# Tuning a nanobody against a PqqD family protein

The target is an HPr-rel-A system PqqD family protein from Actinomycetes, or possibly one domain of it: MTLRLHAEVCTADTDYGTVLLDQRTGAFWQLNPTAALAVRRLLDGDTAEQAATAMATAFDVGPDDALTDVLELVDQLRAAGLVSP

The starting nanobody: EVQLVESGGGLVQPGGSLRLSCAASGFSFYRRWMYWVRQAPGKGLEWVSEIESYTGTTKYPQSVRGRFTISRDNAKNTLYLQMNSLRPEDTAVYYCAKEYPFFYNIDDPWSRLVRGQGTLVTVSS

Co-folded model of the target and the binder:
Amino acid sequence: MTLRLHAEVCTADTDYGTVLLDQRTGAFWQLNPTAALAVRRLLDGDTAEQAATAMATAFDVGPDDALTDVLELVDQLRAAGLVSP
Amino acid sequence: EVQLVESGGGLVQPGGSLRLSCAASGFSFYRRWMYWVRQAPGKGLEWVSEIESYTGTTKYPQSVRGRFTISRDNAKNTLYLQMNSLRPEDTAVYYCAKEYPFFYNIDDPWSRLVRGQGTLVTVSS
């Protein structure tokens, strides 16, 4: 699936990690390092499997757990309205 | 999809006991810290217990310490809360919750948790 941020959501990199700003609500969403990596990869066109492989390599997470994490992350981003359909 | 389904709530007399269960699916249960939170009528959410993923270390607020015991069965993807010596002030909807480690709304500390639909516990004479 191709992941795209909602048109009113923008990213910022901070000393504490990546933040998503939802301009519709003014909400700030703090991403942890694993989520920041996965989101960057998915926005660059990776499949969930490719993003999970990158996560597993960078953070020493098992491959099945990494894929489960990526799918959970995408579902949560969608539920929070931060990505387009 | 993450699912947390609580059960075991009901009506109980003061001093009684109940055991709540939470069936979990859609995530790596064994890797997540798990929680029970509750909401009494007309009040906000209150943390009731937590259990760490690997160590199994548990923590409780003073209001329930010594009366409530959280436990988990990773083989069954199930979380439990044993509630003893129940009091009327324990009346609440009890929610199973898991940590959500990936992102959270900075202005909403409860956004760090994913909750189920809850099970009602009523402690009354």
């Amino acid at each position: 699936m191709t992941l795209r941020l909602h048109a009113e959501v923008c990213t910022a990199d901070t000393d504490y990690g990546t933040v998503l700003l939802d301009q519709r609500t003014g909400a700030f969403w703090q991403l942890n390092p694993t989520a920041a990596l996965a989101v960057r990869r998915l926005l660059d066109g990776d499949t969930a499997e490719q993003a999970a492989t990158a996560m597993a390599t960078a953070f020493d997470v098992g491959p099945d757990d990494a894929l489960t994490d990526v799918l959970e992350l995408v579902d949560q981003l969608r539920a929070a309205g931060l990505v387009s359909p | 999809e993450v699912q947390l389904v609580e059960s075991g709530g009901g009506l109980v007399q003061p001093g009684g006991s109940l055991r709540l269960s939470c069936a979990a699916s859609g995530f790596s249960f064994y890797r997540r810290w798990m929680y029970w939170v509750r909401q009494a009528p007309g009040k906000g959410l209150e943390w009731v217990s937590e259990i760490e993923s690997y160590t199994g270390t548990t923590k409780y607020p003073q209001s329930v310490r010594g009366r409530f015991t959280i436990s988990r069965d990773n083989a069954k993807n199930t979380l439990y809360l044993q509630m003893n010596s129940l009091r009327p002030e324990d009346t609440a909807v009890y929610y199973c919750a898991k940590e959500y480690p990936f992102f959270y709304n900075i202005d909403d500390p409860w956004s760090r948790l994913v909750r189920g639909q809850g099970t009602l516990v009523t402690v009354s004479s």

Residues are numbered sequentially along each chain, without an antibody numbering scheme. The site on the target combines a strand edge from Phe28 to the loop at Asn32, a hydrophobic pocket around Trp29, Leu31, Leu73 and Leu77, and an acidic helix face bearing Asp65, Asp69 and Glu72. The nanobody's CDR3 loop lies along the strand and enters the pocket, while CDR1 faces the acids. Every structure here is a computer prediction, and every outcome is calculated from the modelled interface rather than measured. Each variant is compared with the baseline, the best design up to that point.

## The pocket, the strand edge and their surroundings

What does F103S do in CDR3? It is predicted to impair binding severely. Phe103 rests against the target's Trp29, Leu31, Leu73, Gln76 and Leu77, whereas the serine variant cannot be placed reliably. A small polar side chain probably leaves this greasy pocket unfilled.

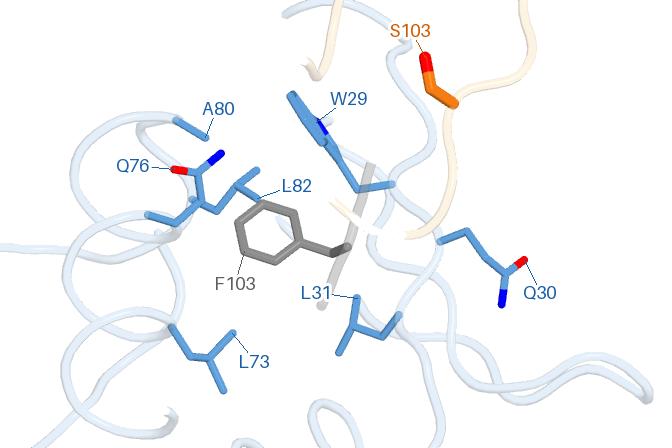
F103S overlaid on the baseline pose near target Trp29, Leu31 and Leu73, with the old side chain gray, the new one orange and target residues blue. In every panel, a dashed line is a polar contact in that particular model; some don't hold up in repeat predictions, and the text doesn't count them.

How does Y30W/R31H/I106D fare? Predicted binding is greatly impaired, and the pose becomes uncertain. In the baseline, Tyr30 hydrogen-bonds to target Asp65, Arg31 forms salt bridges with target Asp65 and Asp69, and Ile106 lies on target Phe28 and Gln30. Removing a positive charge and adding a negative one plausibly suits this acidic site poorly, though no single mutation can be blamed.

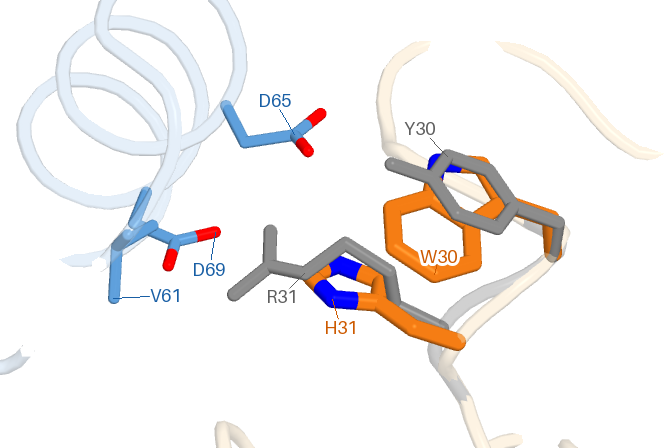
R31H and Y30W overlaid on the baseline pose, beside target Val61, Asp65 and Asp69.

What about Y100F/F103W/Y104L, all in CDR3? This variant is predicted to impair binding sharply, and it yields no dependable complex. Tyr100 originally touches target Glu72 and Gln76, and Tyr104 lies against target Gln30. Tryptophan may be too bulky for the pocket, but the other mutations could also contribute.

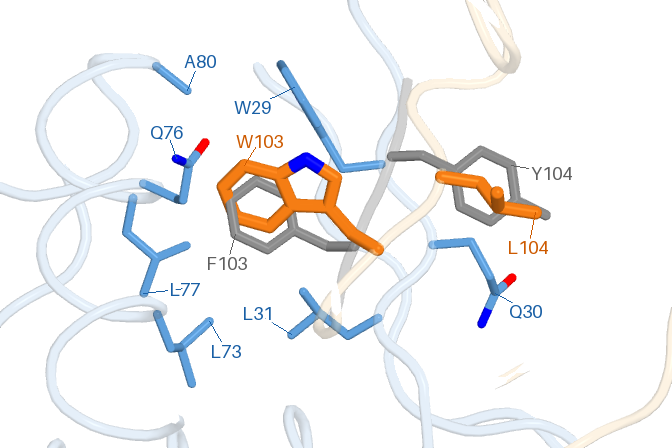
F103W and Y104L with target Trp29, Gln30, Leu31 and Gln76.

Does T55S/L113I make a difference? Yes, it is predicted to improve binding, and it becomes the baseline. Neither position 55 in CDR2 nor 113 in CDR3 holds a steady contact with the target before or after these conservative swaps, so the contacts do not explain the gain.

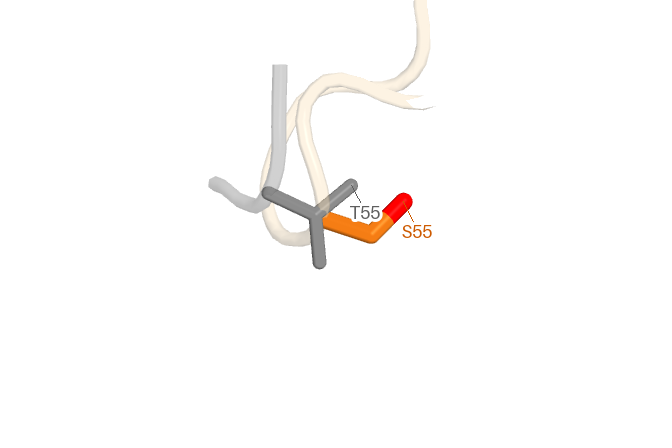
T55S, with no target residue near enough to draw.

What follows from F27N/Y30H/P101I? Modelled binding is heavily impaired, with no trustworthy pose. Phe27 only grazes the target helix, Tyr30 bonds to target Asp65, and the backbone of Pro101 bonds to target Asn32. Proline restricts backbone motion, so replacing it may loosen CDR3, on top of any cost from the CDR1 mutations.

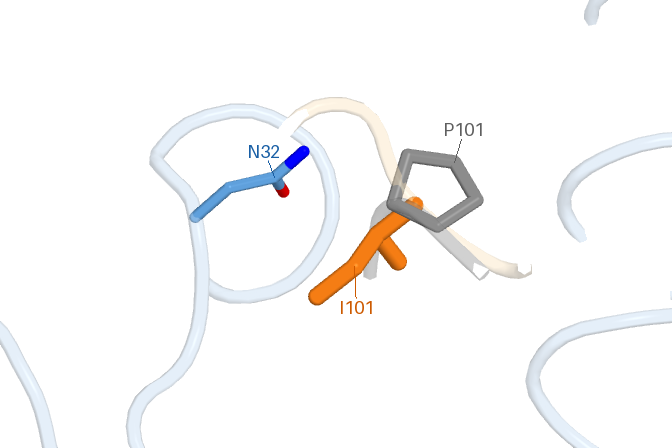
P101I overlaid on the baseline pose, next to target Asn32.

What is the effect of Y100K/F103Y? The pair is predicted to impair binding badly, and the new contacts cannot be read with confidence. In the baseline, Tyr100 touches target Gln76 and Phe103 fills the pocket as far as target Leu82. Burying a tyrosine hydroxyl among leucines could be costly, although the lysine's share is unknown.

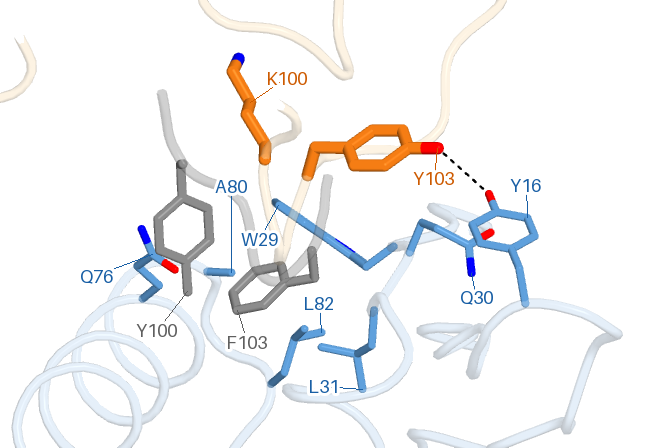
F103Y and Y100K with target Tyr16, Trp29, Gln76 and Leu82.

And F27R/Y30H/Y104L? It strongly impairs predicted binding and leaves the nanobody's placement in doubt. Tyr104 pairs its backbone with target Gln30 and also leans on that residue, a fit that branched leucine may not reproduce. Arginine at 27 adds positive charge near the acidic helix, but that is evidently not enough in this combination.

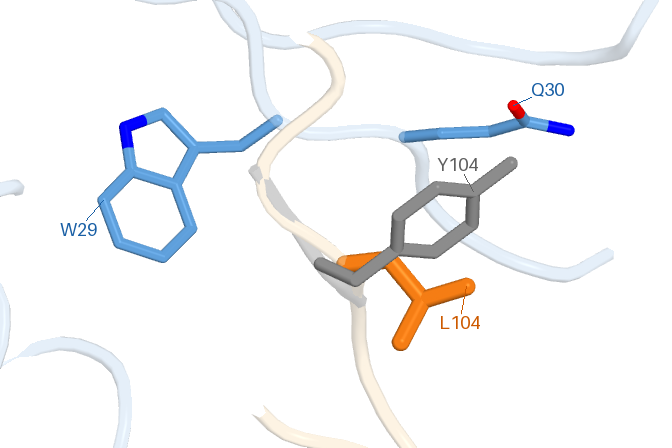
Y104L beside target Trp29 and Gln30.

Where does S28K/F102Q/I106T lead? To a large predicted impairment of binding, without a credible pose. Ser28 bonds to target Asp65, Phe102 covers target Asp69, Glu72 and Leu73, and Ile106 rests on the strand. Making both CDR3 side chains polar probably sacrifices useful packing, while lysine may be too long to mimic the serine.

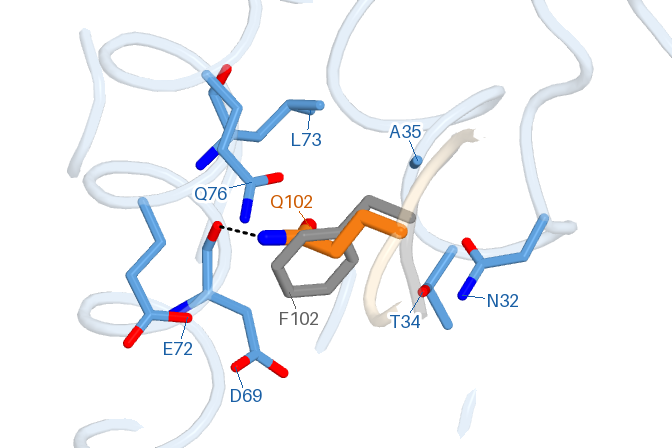
F102Q among target Asn32, Ala35, Asp69, Glu72 and Leu73.

How does Y54G/F103I/I106P compare? It is predicted to improve binding, and all three mutations are carried forward. Ile103 keeps the pocket occupied, touching target Trp29, Leu31, Gln76 and Leu77 but losing Leu73 and Leu82. Pro106, which has no backbone NH, gives up the hydrogen bond to target Phe28 and merely brushes it. Position 54 in CDR2 has no stable contact either way. These thinner contacts do not account for the improvement.

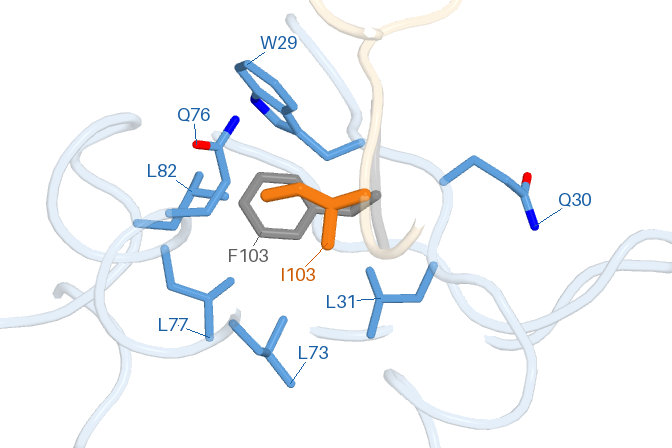
F103I with target Trp29, Leu31, Leu73, Leu77 and Leu82.

## The acidic helix and the pocket rim

What does Y100N do on its own? Predicted binding improves, making this the baseline. Tyr100 lies on target Glu72 and Gln76 and bonds to the Glu72 backbone, while Asn100 just skims Gln76. Elsewhere, the backbone of framework Val2 bonds to target Asp75 as that residue leaves Glu72, binder Phe27 settles on target Glu72, and binder Phe102 reaches target Ala35. The smaller side chain may let its neighbors sit more snugly.

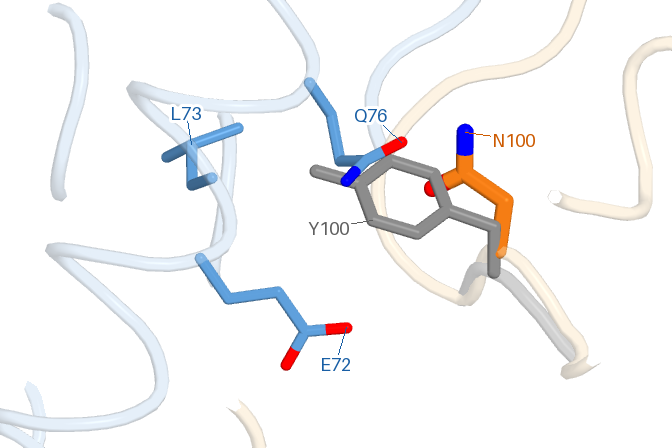
Y100N beside target Glu72, Leu73 and Gln76.

What happens with R31G in CDR1? It is predicted to impair binding drastically. Glycine loses the arginine's salt bridges to target Asp65 and Asp69, and binder Tyr30 also loses its bond to Asp65. Shifted contacts at binder Val2 and Pro106 do not compensate. As a lone mutation, this is good evidence that the charge pairing matters, though glycine's flexibility may add to the cost.

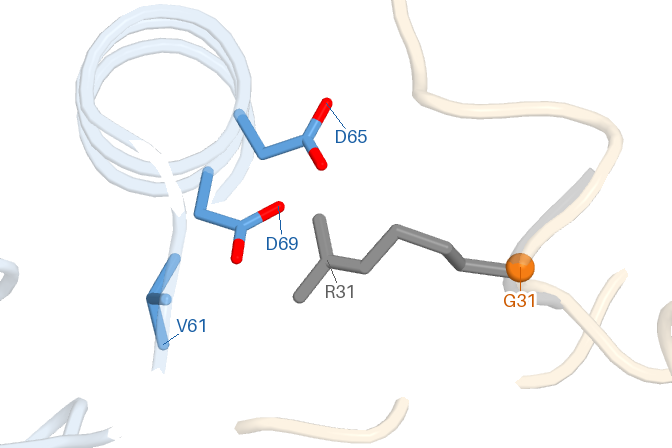
R31G facing target Val61, Asp65 and Asp69.

Does the nearby W33T matter? Predicted binding is essentially unchanged, so the baseline stays. Neither tryptophan nor threonine engages the target steadily from this CDR1 position, and the only gain is a contact between binder Pro106 and target Phe28.

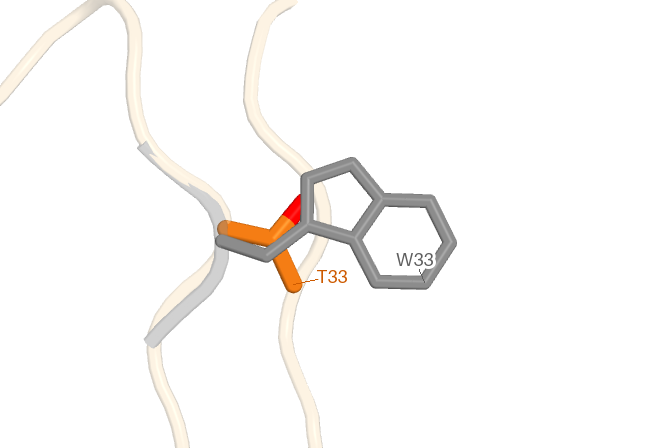
W33T, with no target residue within drawing range.

What comes of S111Y in CDR3? Binding is predicted to be far weaker. Serine and tyrosine both touch target Trp29, and binder Pro106 gains contact with target Phe28, so the contacts offer no clear cause. The large ring may crowd the pocket rim.

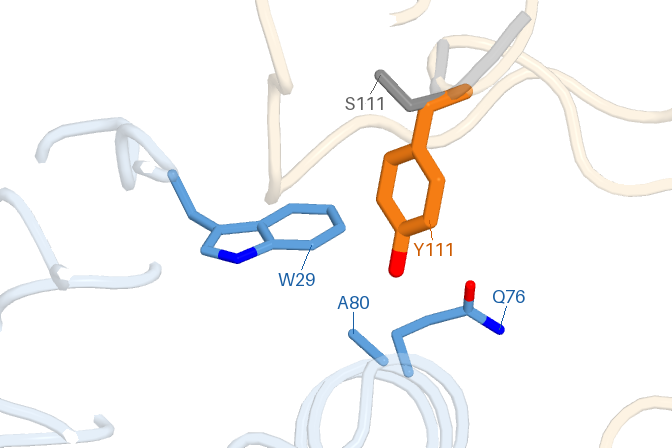
S111Y near target Trp29, Gln76 and Ala80.

How about F27N/I103A/V114N? It greatly impairs modelled binding, and the nanobody adopts a different pose. Ala103 loses the pocket contacts and instead pairs its backbone with target Gln30. Residue 27 moves from target Glu72 to Asp69, and residue 114 loses its faint touch on target Gln76. Alanine may be too short to anchor the loop, though it is not tested alone.

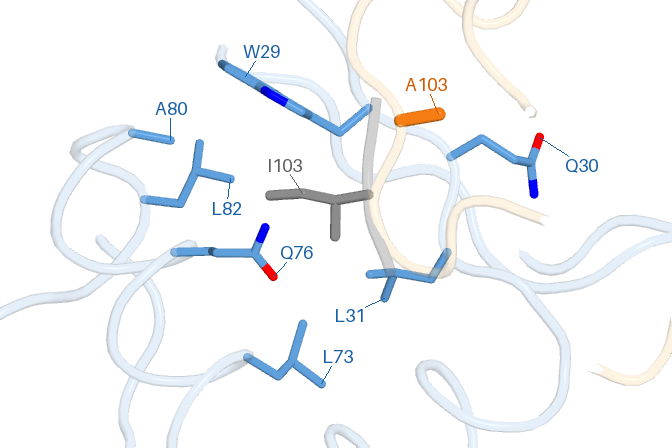
I103A with target Trp29, Gln30, Leu31 and Leu73.

What does G26E/N100E/S111A bring? It is predicted to impair binding severely, and no reliable arrangement emerges. Gly26 and Asn100 lightly touch target Glu72 and Gln76, respectively, and Ser111 meets target Trp29. The new glutamates would sit beside an already acidic helix, making repulsion a reasonable explanation.

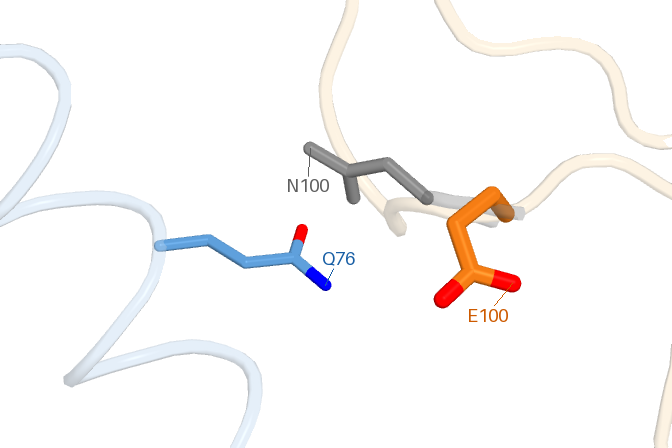
N100E next to target Gln76.

## The pocket and its flanking contacts

What is the result of S28Y/F102Y/I103H? Computed binding is much impaired, with the pose unresolved. Ser28 bonds to target Asp65, Phe102 sits against target Ala35 and Leu73, and Ile103 occupies the pocket. Putting polar groups into both hydrophobic seats probably carries a burial cost, and tyrosine may not fit where the serine did.

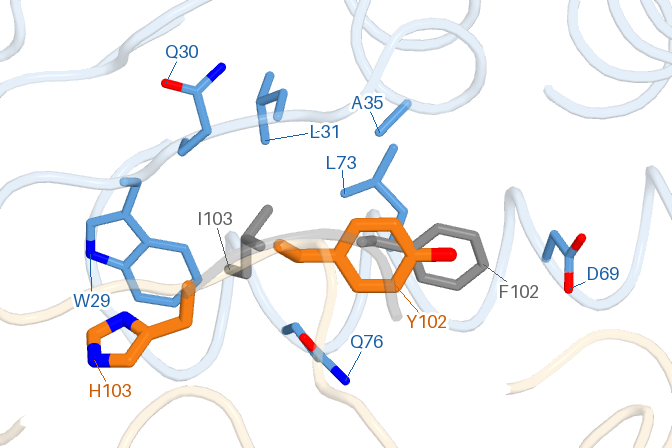
F102Y and I103H among target Trp29, Leu31, Ala35 and Leu73.

How does G54Y/I103F/P106V turn out? It is predicted to improve binding and takes over as the baseline. Phe103 keeps the isoleucine's contacts and adds target Leu73, Ala80 and Leu82. Val106 restores the backbone hydrogen bond to target Phe28 and rests against it, while Tyr54 makes no lasting contact. Binder Val2 gains packing against target Asp75, and binder Tyr104 loses a hydrogen bond to target Gln30 but keeps its backbone pairing. A fuller pocket and a better-paired strand are both plausible contributors.

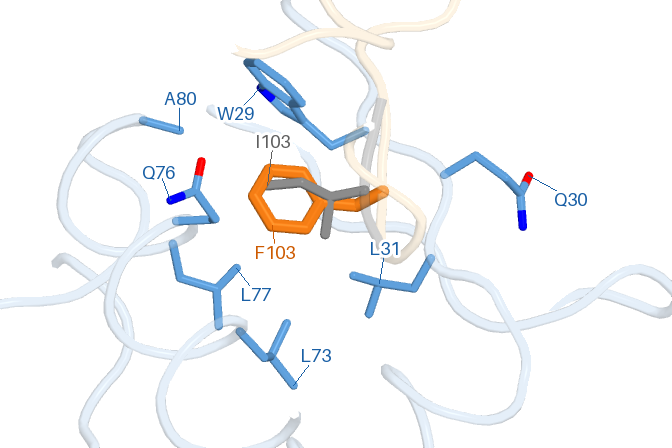
I103F with target Trp29, Leu31, Leu73, Leu77 and Ala80.

What does R31H/F103W/V106F do? It brings a large predicted impairment of binding. His31 hydrogen-bonds to target Asp65 but lacks the arginine's salt bridges. Trp103 stays in the pocket, bonding to target Gln76 but losing Leu73, and Phe106 retains the valine's contacts. Binder Val2 and Phe27 lose their holds on target Asp75 and Glu72, respectively. The missing charge is a likely factor, given R31G, but the larger rings may share responsibility.

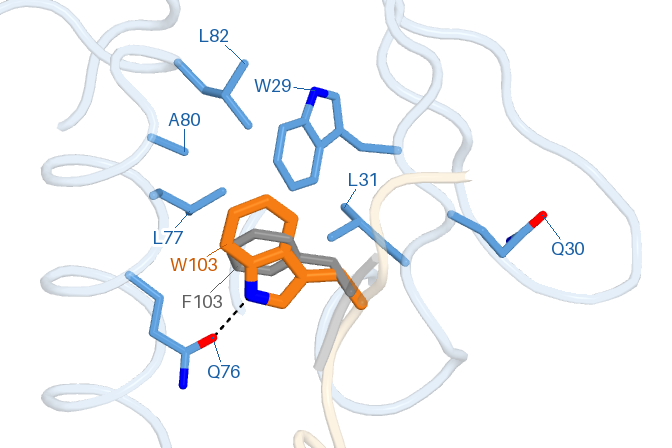
F103W with target Trp29, Leu31, Gln76 and Leu82.

What changes with Y30R/V106P/I113L? Predicted binding stays about level, and the baseline is retained. Arg30 turns a hydrogen bond with target Asp65 into a salt bridge, while binder Ser28 loses its bond to that acid. Pro106 still touches target Phe28 but forfeits the backbone bond, and position 113 remains without steady contact. Gains and losses may cancel.

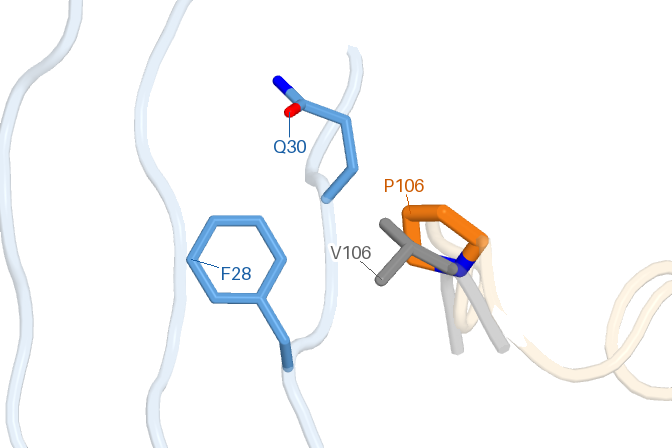
V106P beside target Phe28 and Gln30.

## The whole interface

The best design carries T55S/Y100N/I106V/L113I and is predicted to bind far better than the starting nanobody, with a confidently modelled interface.

Its sequence: EVQLVESGGGLVQPGGSLRLSCAASGFSFYRRWMYWVRQAPGKGLEWVSEIESYSGTTKYPQSVRGRFTISRDNAKNTLYLQMNSLRPEDTAVYYCAKENPFFYNVDDPWSRIVRGQGTLVTVSS

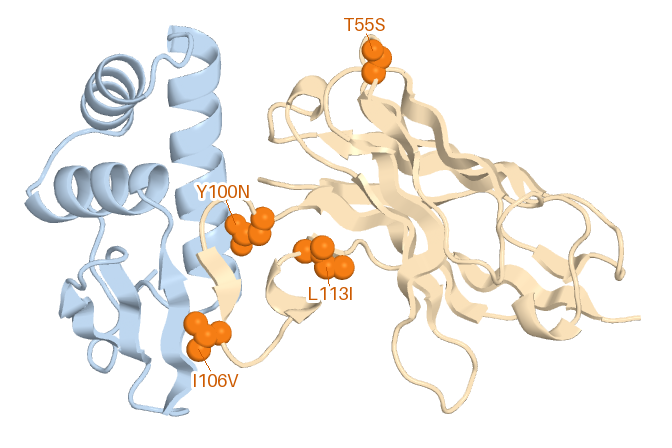
The final complex, with the target pale blue, the binder pale orange and side chains that differ from the start as orange spheres.

What does this target want from a binder? The predictions favor a hydrophobic anchor at binder position 103. Phenylalanine reaches the most of the pocket and isoleucine is tolerated, whereas serine is damaging, and alanine, histidine, tyrosine and tryptophan appear only in much poorer combinations. Around that anchor, they favor keeping Pro101, Phe102 and Tyr104, whose backbones bond to target Asn32 and Gln30. Valine at 106 extends the pairing to target Phe28, although proline's showing suggests that this bond is dispensable.

Along the acidic helix, the favored design pairs binder Arg31, Arg32 and Lys98 with target Asp65, Asp69 and Glu72, with the direct evidence coming from Arg31. Asparagine is preferred to tyrosine at binder position 100, and serine to tyrosine at 111. The predictions argue against emptying the pocket, removing Arg31 or crowding target Trp29 and, more tentatively, against bringing acidic side chains to this site.